Designing a minibinder against a RelE/ParE family toxin

The target, a type II toxin-antitoxin system RelE/ParE family toxin from Fusobacteriales: MKQEFIIDFIICKPAKSFFKKHENIKEKFKNNIILHFKGQRNIDIKKLIGYSDLFRMRINSYRVIYKVINNKIILIDVIDADNRGDILKGVVAN

The starting design, an 89-residue minibinder: MSELEELRAARRLFREAARMALRGEISSEEFVNYLSSLAKVLRARPEFDDAYDNVLGAAYLDLSNREAVREFVEAMEELIDEVERRLEQ

The two are predicted to dock like this:
């Protein structure tokens, strides 16, 4: 029995702001989510421990923070791990 | 200062912020700022990524939810214990 997979993406303000400047990362994330739910095992996704439904996907130095609720993917924020690590919310150092 | 000493100093700041969060005495912005030193230490090596990625979740923690805060603190303590064990070897 073959099921068609339908994923609804909801993008919160912080992630939307990042994706305006990084459309390629948005498309990579969406494609990786689809591949992951189809069973591809080499997508770098981890569940954050201490949270019930919070995940991060690593793409290059970026970590896309998202939730999975029913059939929806809620993109919350994107963090650049190479940005010196002194700003958890991704504030760029001036 | 050694990497282990940096971890322990950052852990003290984390524990201070955790105590204030459990008392409702710290804002989310202040909480995240307290954890920034820990994030820097955890970023240094790929084998610390489980702890590093988890501490980044602090920015999305609902501090008004006491049980969520306790779960986060307990999870981070376990993750930091593992990092400390690796640095002691």
């Amino acid at each position: 029995m073959k099921q068609e997979f339908i994923i609804d993406f909801i993008i919160c303000k912080p992630a939307k702001s990042f994706f305006k400047k990084h459309e390629n990362i948005k498309e990579k994330f969406k494609n990786n989510i689809i591949l992951h739910f189809k069973g591809q095992r080499n997508i770098d996704i981890k569940k954050l421990i201490g949270y019930s439904d919070l995940f991060r996907m690593r793409i290059n130095s970026y970590r896309v923070i998202y939730k999975v609720i029913n059939n929806k993917i809620i993109l919350i924020d994107v963090i650049d791990a190479d940005n010196r690590g002194d700003i958890l919310k991704g504030v760029v150092a001036n | 200062m050694s990497e282990l000493e940096e971890l322990r100093a950052a852990r003290r700041l984390f524990r201070e912020a955790a105590r204030m969060a459990l008392r409702g005495e710290i804002s989310s912005e202040e909480f995240v700022n307290y954890l920034s030193s820990l994030a820097k230490v955890l970023r240094a090596r790929p084998e610390f990524d489980d702890a590093y990625d988890n501490v980044l979740g602090a920015a999305y923690l609902d501090l008004s939810n006491r049980e969520a805060v306790r779960e986060f603190v307990e999870a981070m303590e376990e993750l930091i214990d593992e990092v400390e064990r690796r640095l002691e070897q």

The target's site combines basic strand residues (K46, R56, R58, R63), hydrophobic strand residues (L54, I65, I76, I79), a loop from L48 to Y51, and a helix bearing I87, L88, V91 and V92. The binder lays helix 3 across the strands, with helix 2 beside the target's helix and helix 4 beside the loop. All structures and binding effects described here are computed, not measured.

Q: Binder A39 in helix 2 rests on target L88, while binder E71 in helix 4 has no lasting contact. Following A39H and E71Q, how does predicted binding compare with the starting design's?

A: The mutant is predicted to bind comparably. H39 still rests on target L88, and Q71 only grazes target I49, so neither seems to add much. The starting sequence remains the working design.

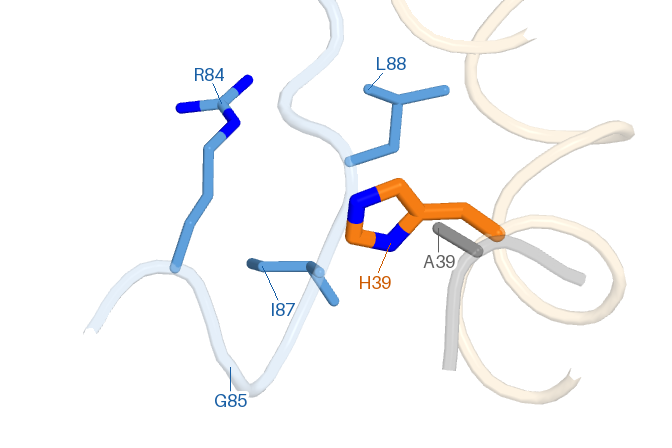
Binder edit A39H near target R84, I87 and L88, with the old side chain gray, the new one orange and target residues blue. The close-ups each come from a single predicted structure, whose polar contacts are dashed; the text counts only contacts that most of the models share.

Q: Binder Y52 in helix 3 brushes target R63. Would swapping the working design for the Y52V mutant improve predicted binding?

A: Yes, an improvement is predicted. V52 only grazes target R84, but binder L56 now packs against target I87, and binder L61 against target Y51. Removing the bulky ring may let these neighbors settle closer. Y52V joins the working design.

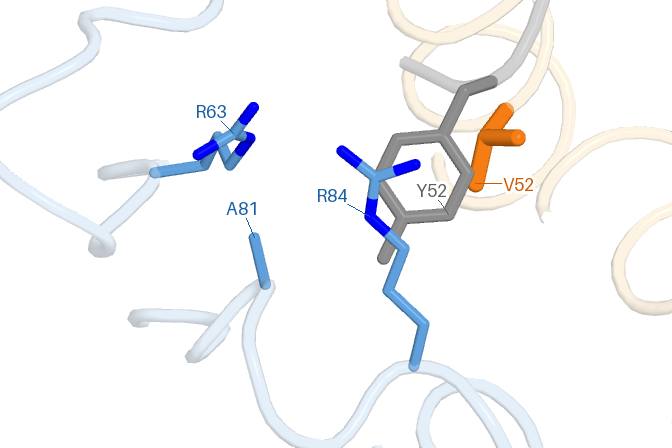
Binder edit Y52V with target R63, A81 and R84.

Q: Binder N33 in helix 2 makes no consistent contact with the target. Does N33D sacrifice predicted binding strength?

A: Yes, computed strength drops. D33 does not engage the target either, so the contacts leave the loss unexplained. N33 stays.

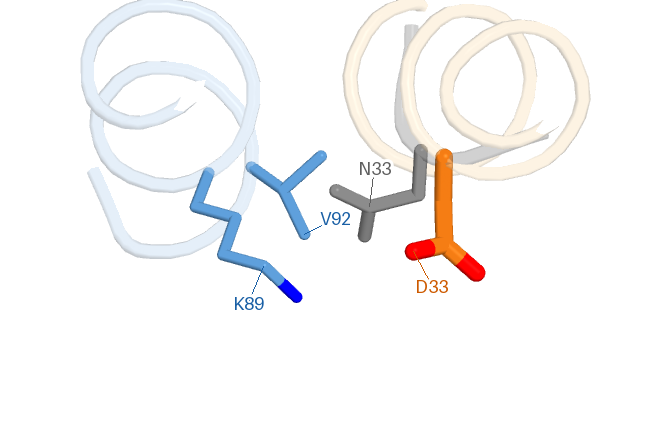
Binder edit N33D with target K89 and V92.

Q: Binder V55 in helix 3 lightly touches target Y51 and L88, and binder E71 skims target G50. Rank the V55A, E71D mutant against the working design: which is expected to bind more strongly?

A: Neither; the predictions look equivalent. A55 falls out of contact, D71 packs against target G50, and the backbone of binder G57 gains a hydrogen bond to target Y51. Small gains and losses may cancel. Neither edit is kept.

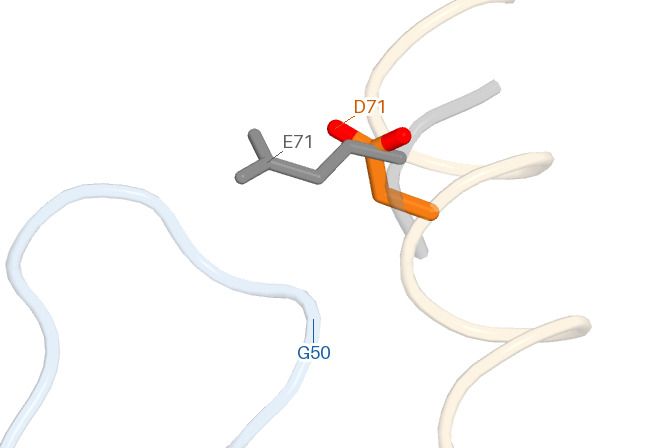
Binder edit E71D with target G50.

Q: In helix 3, binder D49 forms salt bridges with target R58, R63 and R84, and binder V52 grazes that same R84. Following D49E and V52Y, how does modelled binding compare with the working design's?

A: The mutant is predicted to bind worse. E49 bridges only to target R58 and lies near the like-charged target D44, while Y52 brushes target I87. Binder D50 and D53 also lose their bridges to target R58. The longer acid may fit the charge network poorly, but the mutant also undoes the helpful Y52V, so the blame cannot be apportioned. Both edits are dropped.

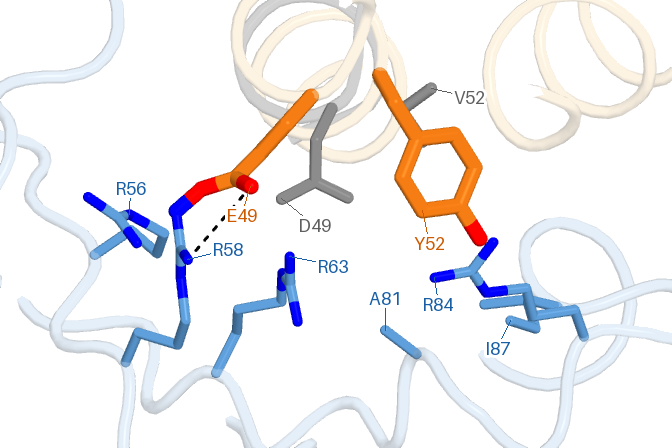
Binder edits D49E and V52Y with target R56, R58, R63, R84 and I87.

Q: Binder F72 in helix 4 lies against target Y51 and shares a backbone hydrogen bond with target G50. Would adopting F72R improve predicted binding?

A: No, it is a large predicted setback. The mutant cannot be placed reliably on the target, so the cause is uncertain. This particular design may depend on the phenylalanine's hold on the target loop. F72 stays.

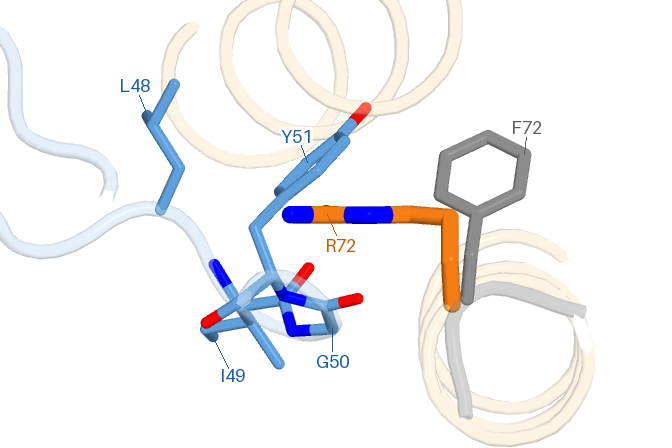
Binder edit F72R, laid onto the earlier design's pose, with target L48, I49, G50 and Y51.

Q: Binder R43 in helix 2 lies against target R84. Does R43Y sacrifice computed binding strength?

A: Yes, predicted strength falls steeply, and no trustworthy bound arrangement emerges. A rigid ring may not fit where the flexible arginine does, though there are no new contacts to confirm this. R43 stays.

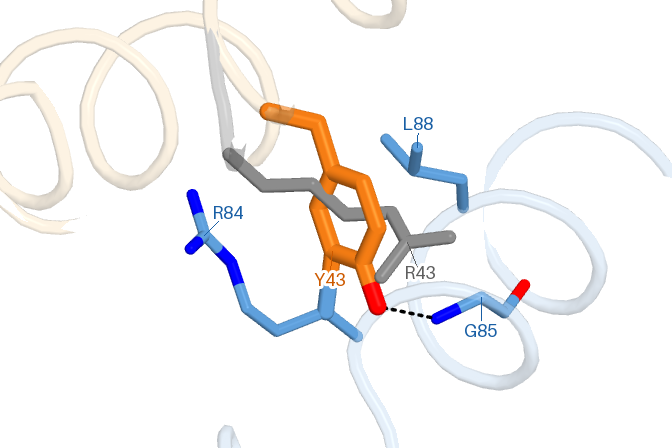
Binder edit R43Y with target R84, G85 and L88.

Q: In helix 3, binder D50 forms salt bridges with target K46, R56 and R58. Binder Y60 nestles against target I65, I76, D77 and V91 and hydrogen-bonds to that D77. Which is predicted to bind more strongly, the D50W, Y60N mutant or the working design?

A: The working design, by a wide predicted margin. The mutant finds no convincing position on the target. Tryptophan removes a charge that suits the basic patch, and asparagine is probably too small and polar to cover the hydrophobic one. Either edit or both could be responsible, and neither is kept.

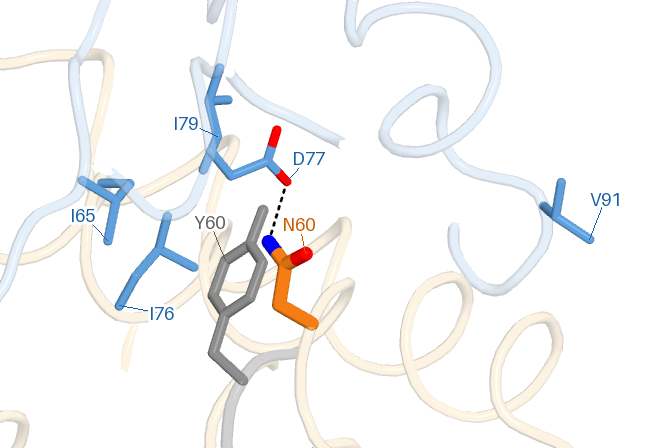
Binder edit Y60N with target I65, I76, D77 and V91.

Q: Binder S28 in helix 2 has no regular target partner, while binder L56 in helix 3 packs against target I79, I87 and L88. Following S28K and L56Q, how does predicted binding compare?

A: The mutant is predicted to bind better than the working design. K28 just reaches target V91, and Q56 packs against target I79 and I87, though not L88 in this model. Glutamine's methylene groups may preserve some of leucine's packing, but the contacts do not explain the gain, and neither edit can be credited alone. Both are carried forward.

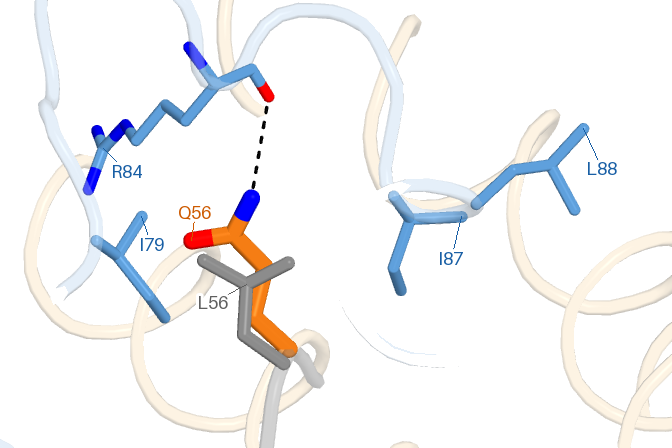
Binder edit L56Q with target I79, I87 and L88.

Q: Binder N54 in helix 3 sits against target L48 and I49, hydrogen-bonds to the latter's backbone, and bonds through its own backbone to target Y51. Would switching to the N54D mutant improve modelled binding?

A: Yes, the prediction improves. D54 keeps the packing and hydrogen bond with target I49 and takes over the salt bridge to target K46 from binder D50. The binder's backbone now bonds to target Y51 from G57 in place of residues 54 and 58. Binder Y60 gains packing against target L54, while binder R43 brings its charge close to the like charge of target R84. Aspartate probably helps by keeping asparagine's shape while complementing the nearby lysine. N54D joins the working design.

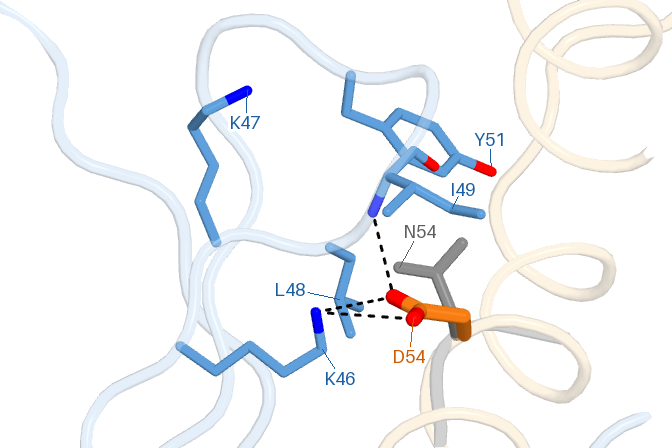
Binder edit N54D with target K46, L48, I49 and Y51.

Q: Binder E29 in helix 2 leans on target V92. Does E29D cost any predicted binding strength?

A: No, computed strength is preserved. The shorter D29 merely skims target G90, and binder R43 gains a hydrogen bond to the backbone of target G85. The glutamate's packing seems to matter little. With no clear gain, E29 stays.

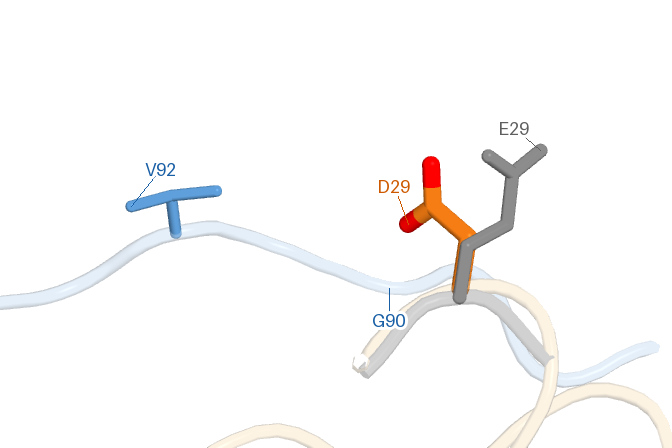
Binder edit E29D with target G90 and V92.

Q: In the current working design, binder F72 still lies against target Y51. Rank F72R against this design: which is expected to bind more strongly?

A: Neither; this time the predictions look equivalent. R72 packs against target Y51 and hydrogen-bonds to the backbone of target I49. The edits adopted since the earlier attempt (S28K, L56Q and N54D) may steady the interface enough for arginine to stand in for the ring. An edit's effect can depend on the sequence around it. F72 stays.

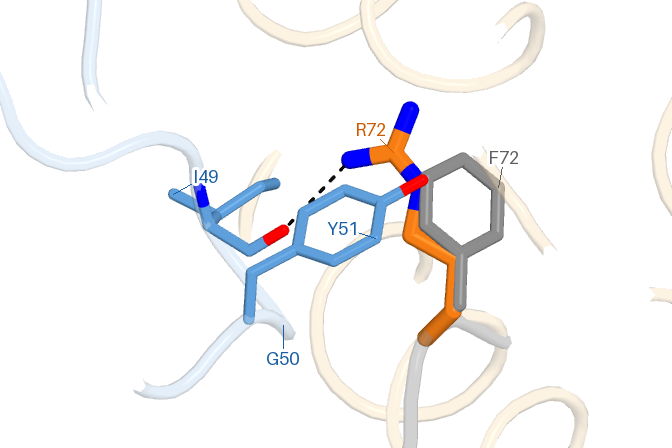
Binder edit F72R with target I49, G50 and Y51.

Q: Binder D49 pairs with target R58, R63 and R84. Binder L61, in the loop after helix 3, meets target Y51 through packing and a backbone hydrogen bond. Following D49N and L61A, how does computed binding compare?

A: The mutant is predicted to bind far worse than the working design. N49 trades the salt bridges for a hydrogen bond to target R84. A61 still touches target Y51 but loses its hydrogen bond, and binder F72 gains packing against target G50. Removing a negative charge beside the arginines is a plausible cause, although L61A may contribute. Neither edit is kept.

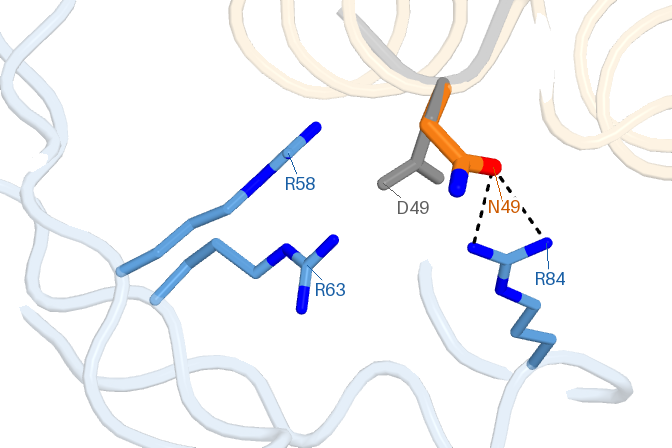
Binder edit D49N with target R58, R63 and R84.

Q: Binder L61 holds target Y51, and binder L79 in helix 4 packs against target I49. Would swapping the working design for the L61A, L79A mutant improve predicted binding?

A: No, a major setback is predicted. A61 loses steady contact, A79 only grazes target I49, and binder G57 loses its hydrogen bond to target Y51. Binder V32 and F72 gain packing against target V91 and I49, respectively, and the charges of binder R43 and target R84 move apart, but this does not compensate. The alanines probably leave the target loop poorly covered, though their separate effects are unknown. Both leucines stay.

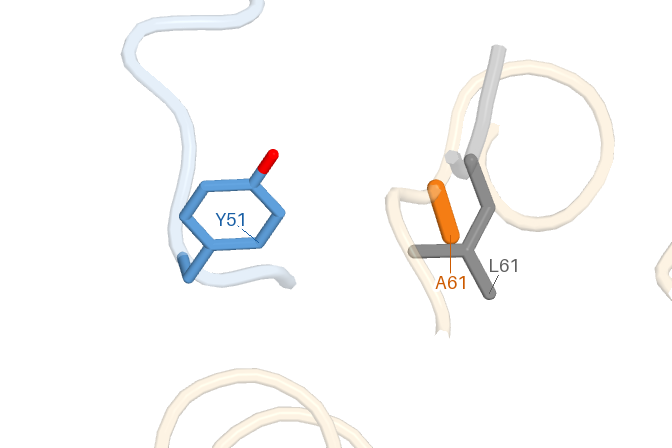
Binder edit L61A with target Y51.

Q: Binder A75 in helix 4 sits against target I49. Does A75T sacrifice modelled binding strength?

A: Yes, a great deal of predicted strength is lost. T75 still meets target I49, but binder F72 shifts from target Y51 to I49, and binder E71 settles on target G50. Binder G57 and L61 lose their backbone hydrogen bonds to target Y51. The larger, branched threonine probably nudges the target loop out of place. A75 stays.

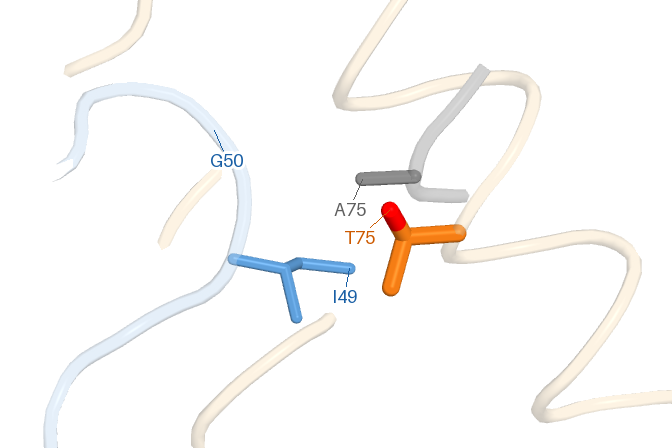
Binder edit A75T with target I49 and G50.

Q: Binder N33 still has no stable target contact. Rank N33H against the working design: which is predicted to bind more strongly?

A: Neither; their computed binding looks equivalent. H33 likewise finds no partner, consistent with a neutral change, although this does not explain why aspartate fares worse here. N33 stays.

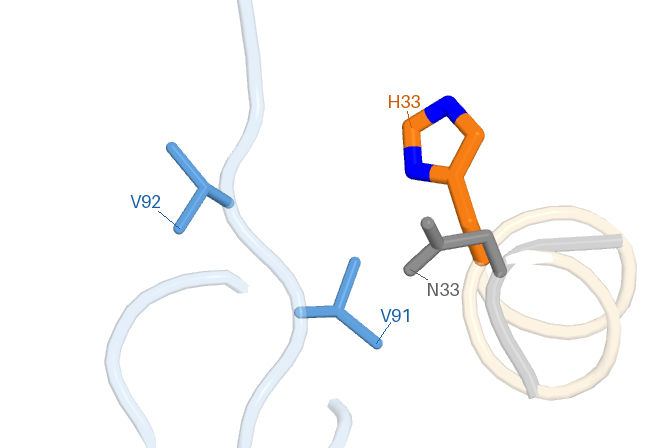
Binder edit N33H with target V91 and V92.

The best design overall carries S28K, Y52V, N54D and L56Q and is predicted to bind far better than the start, with a confidently modelled interface: MSELEELRAARRLFREAARMALRGEISKEEFVNYLSSLAKVLRARPEFDDAVDDVQGAAYLDLSNREAVREFVEAMEELIDEVERRLEQ

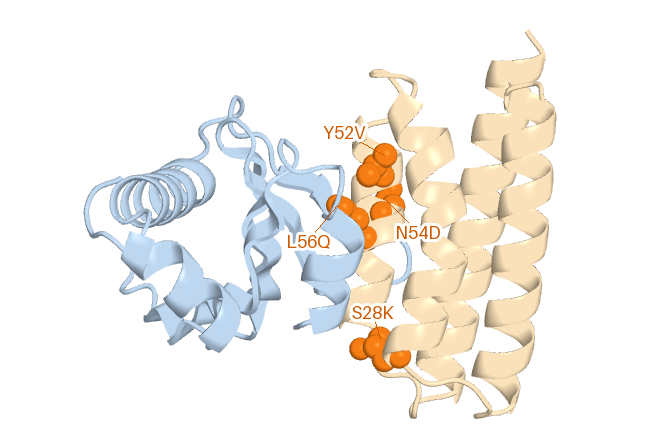
The final complex, with the target pale blue, the binder pale orange and the side chains that differ from the start as orange spheres.

For this target, the predictions favor short acidic side chains along binder helix 3. Binder D49, D50 and D53 meet the cluster of target R56, R58, R63 and R84, while binder D54 pairs with target K46. They also favor a large aromatic, binder Y60, over target L54, I65 and I76, with a hydrogen bond to target D77. Valine is preferred to tyrosine at binder position 52, and glutamine serves at 56, at least alongside K28.

Around target I49 and Y51, the predictions favor a close, mostly hydrophobic fit: leucines at binder positions 61 and 79, a small alanine at 75, and backbone hydrogen bonds from binder G57 and L61. Phenylalanine is the safer choice at binder position 72, where arginine is tolerated only in the later design. Small nonpolar side chains, binder V32 and A39, cover target L88.

The predictions argue against threonine at binder position 75, tyrosine at 43 and, for unclear reasons, aspartate at 33. On the evidence of paired edits only, they also discourage lengthening or neutralizing binder D49, replacing D50 and Y60, and trimming L61 and L79.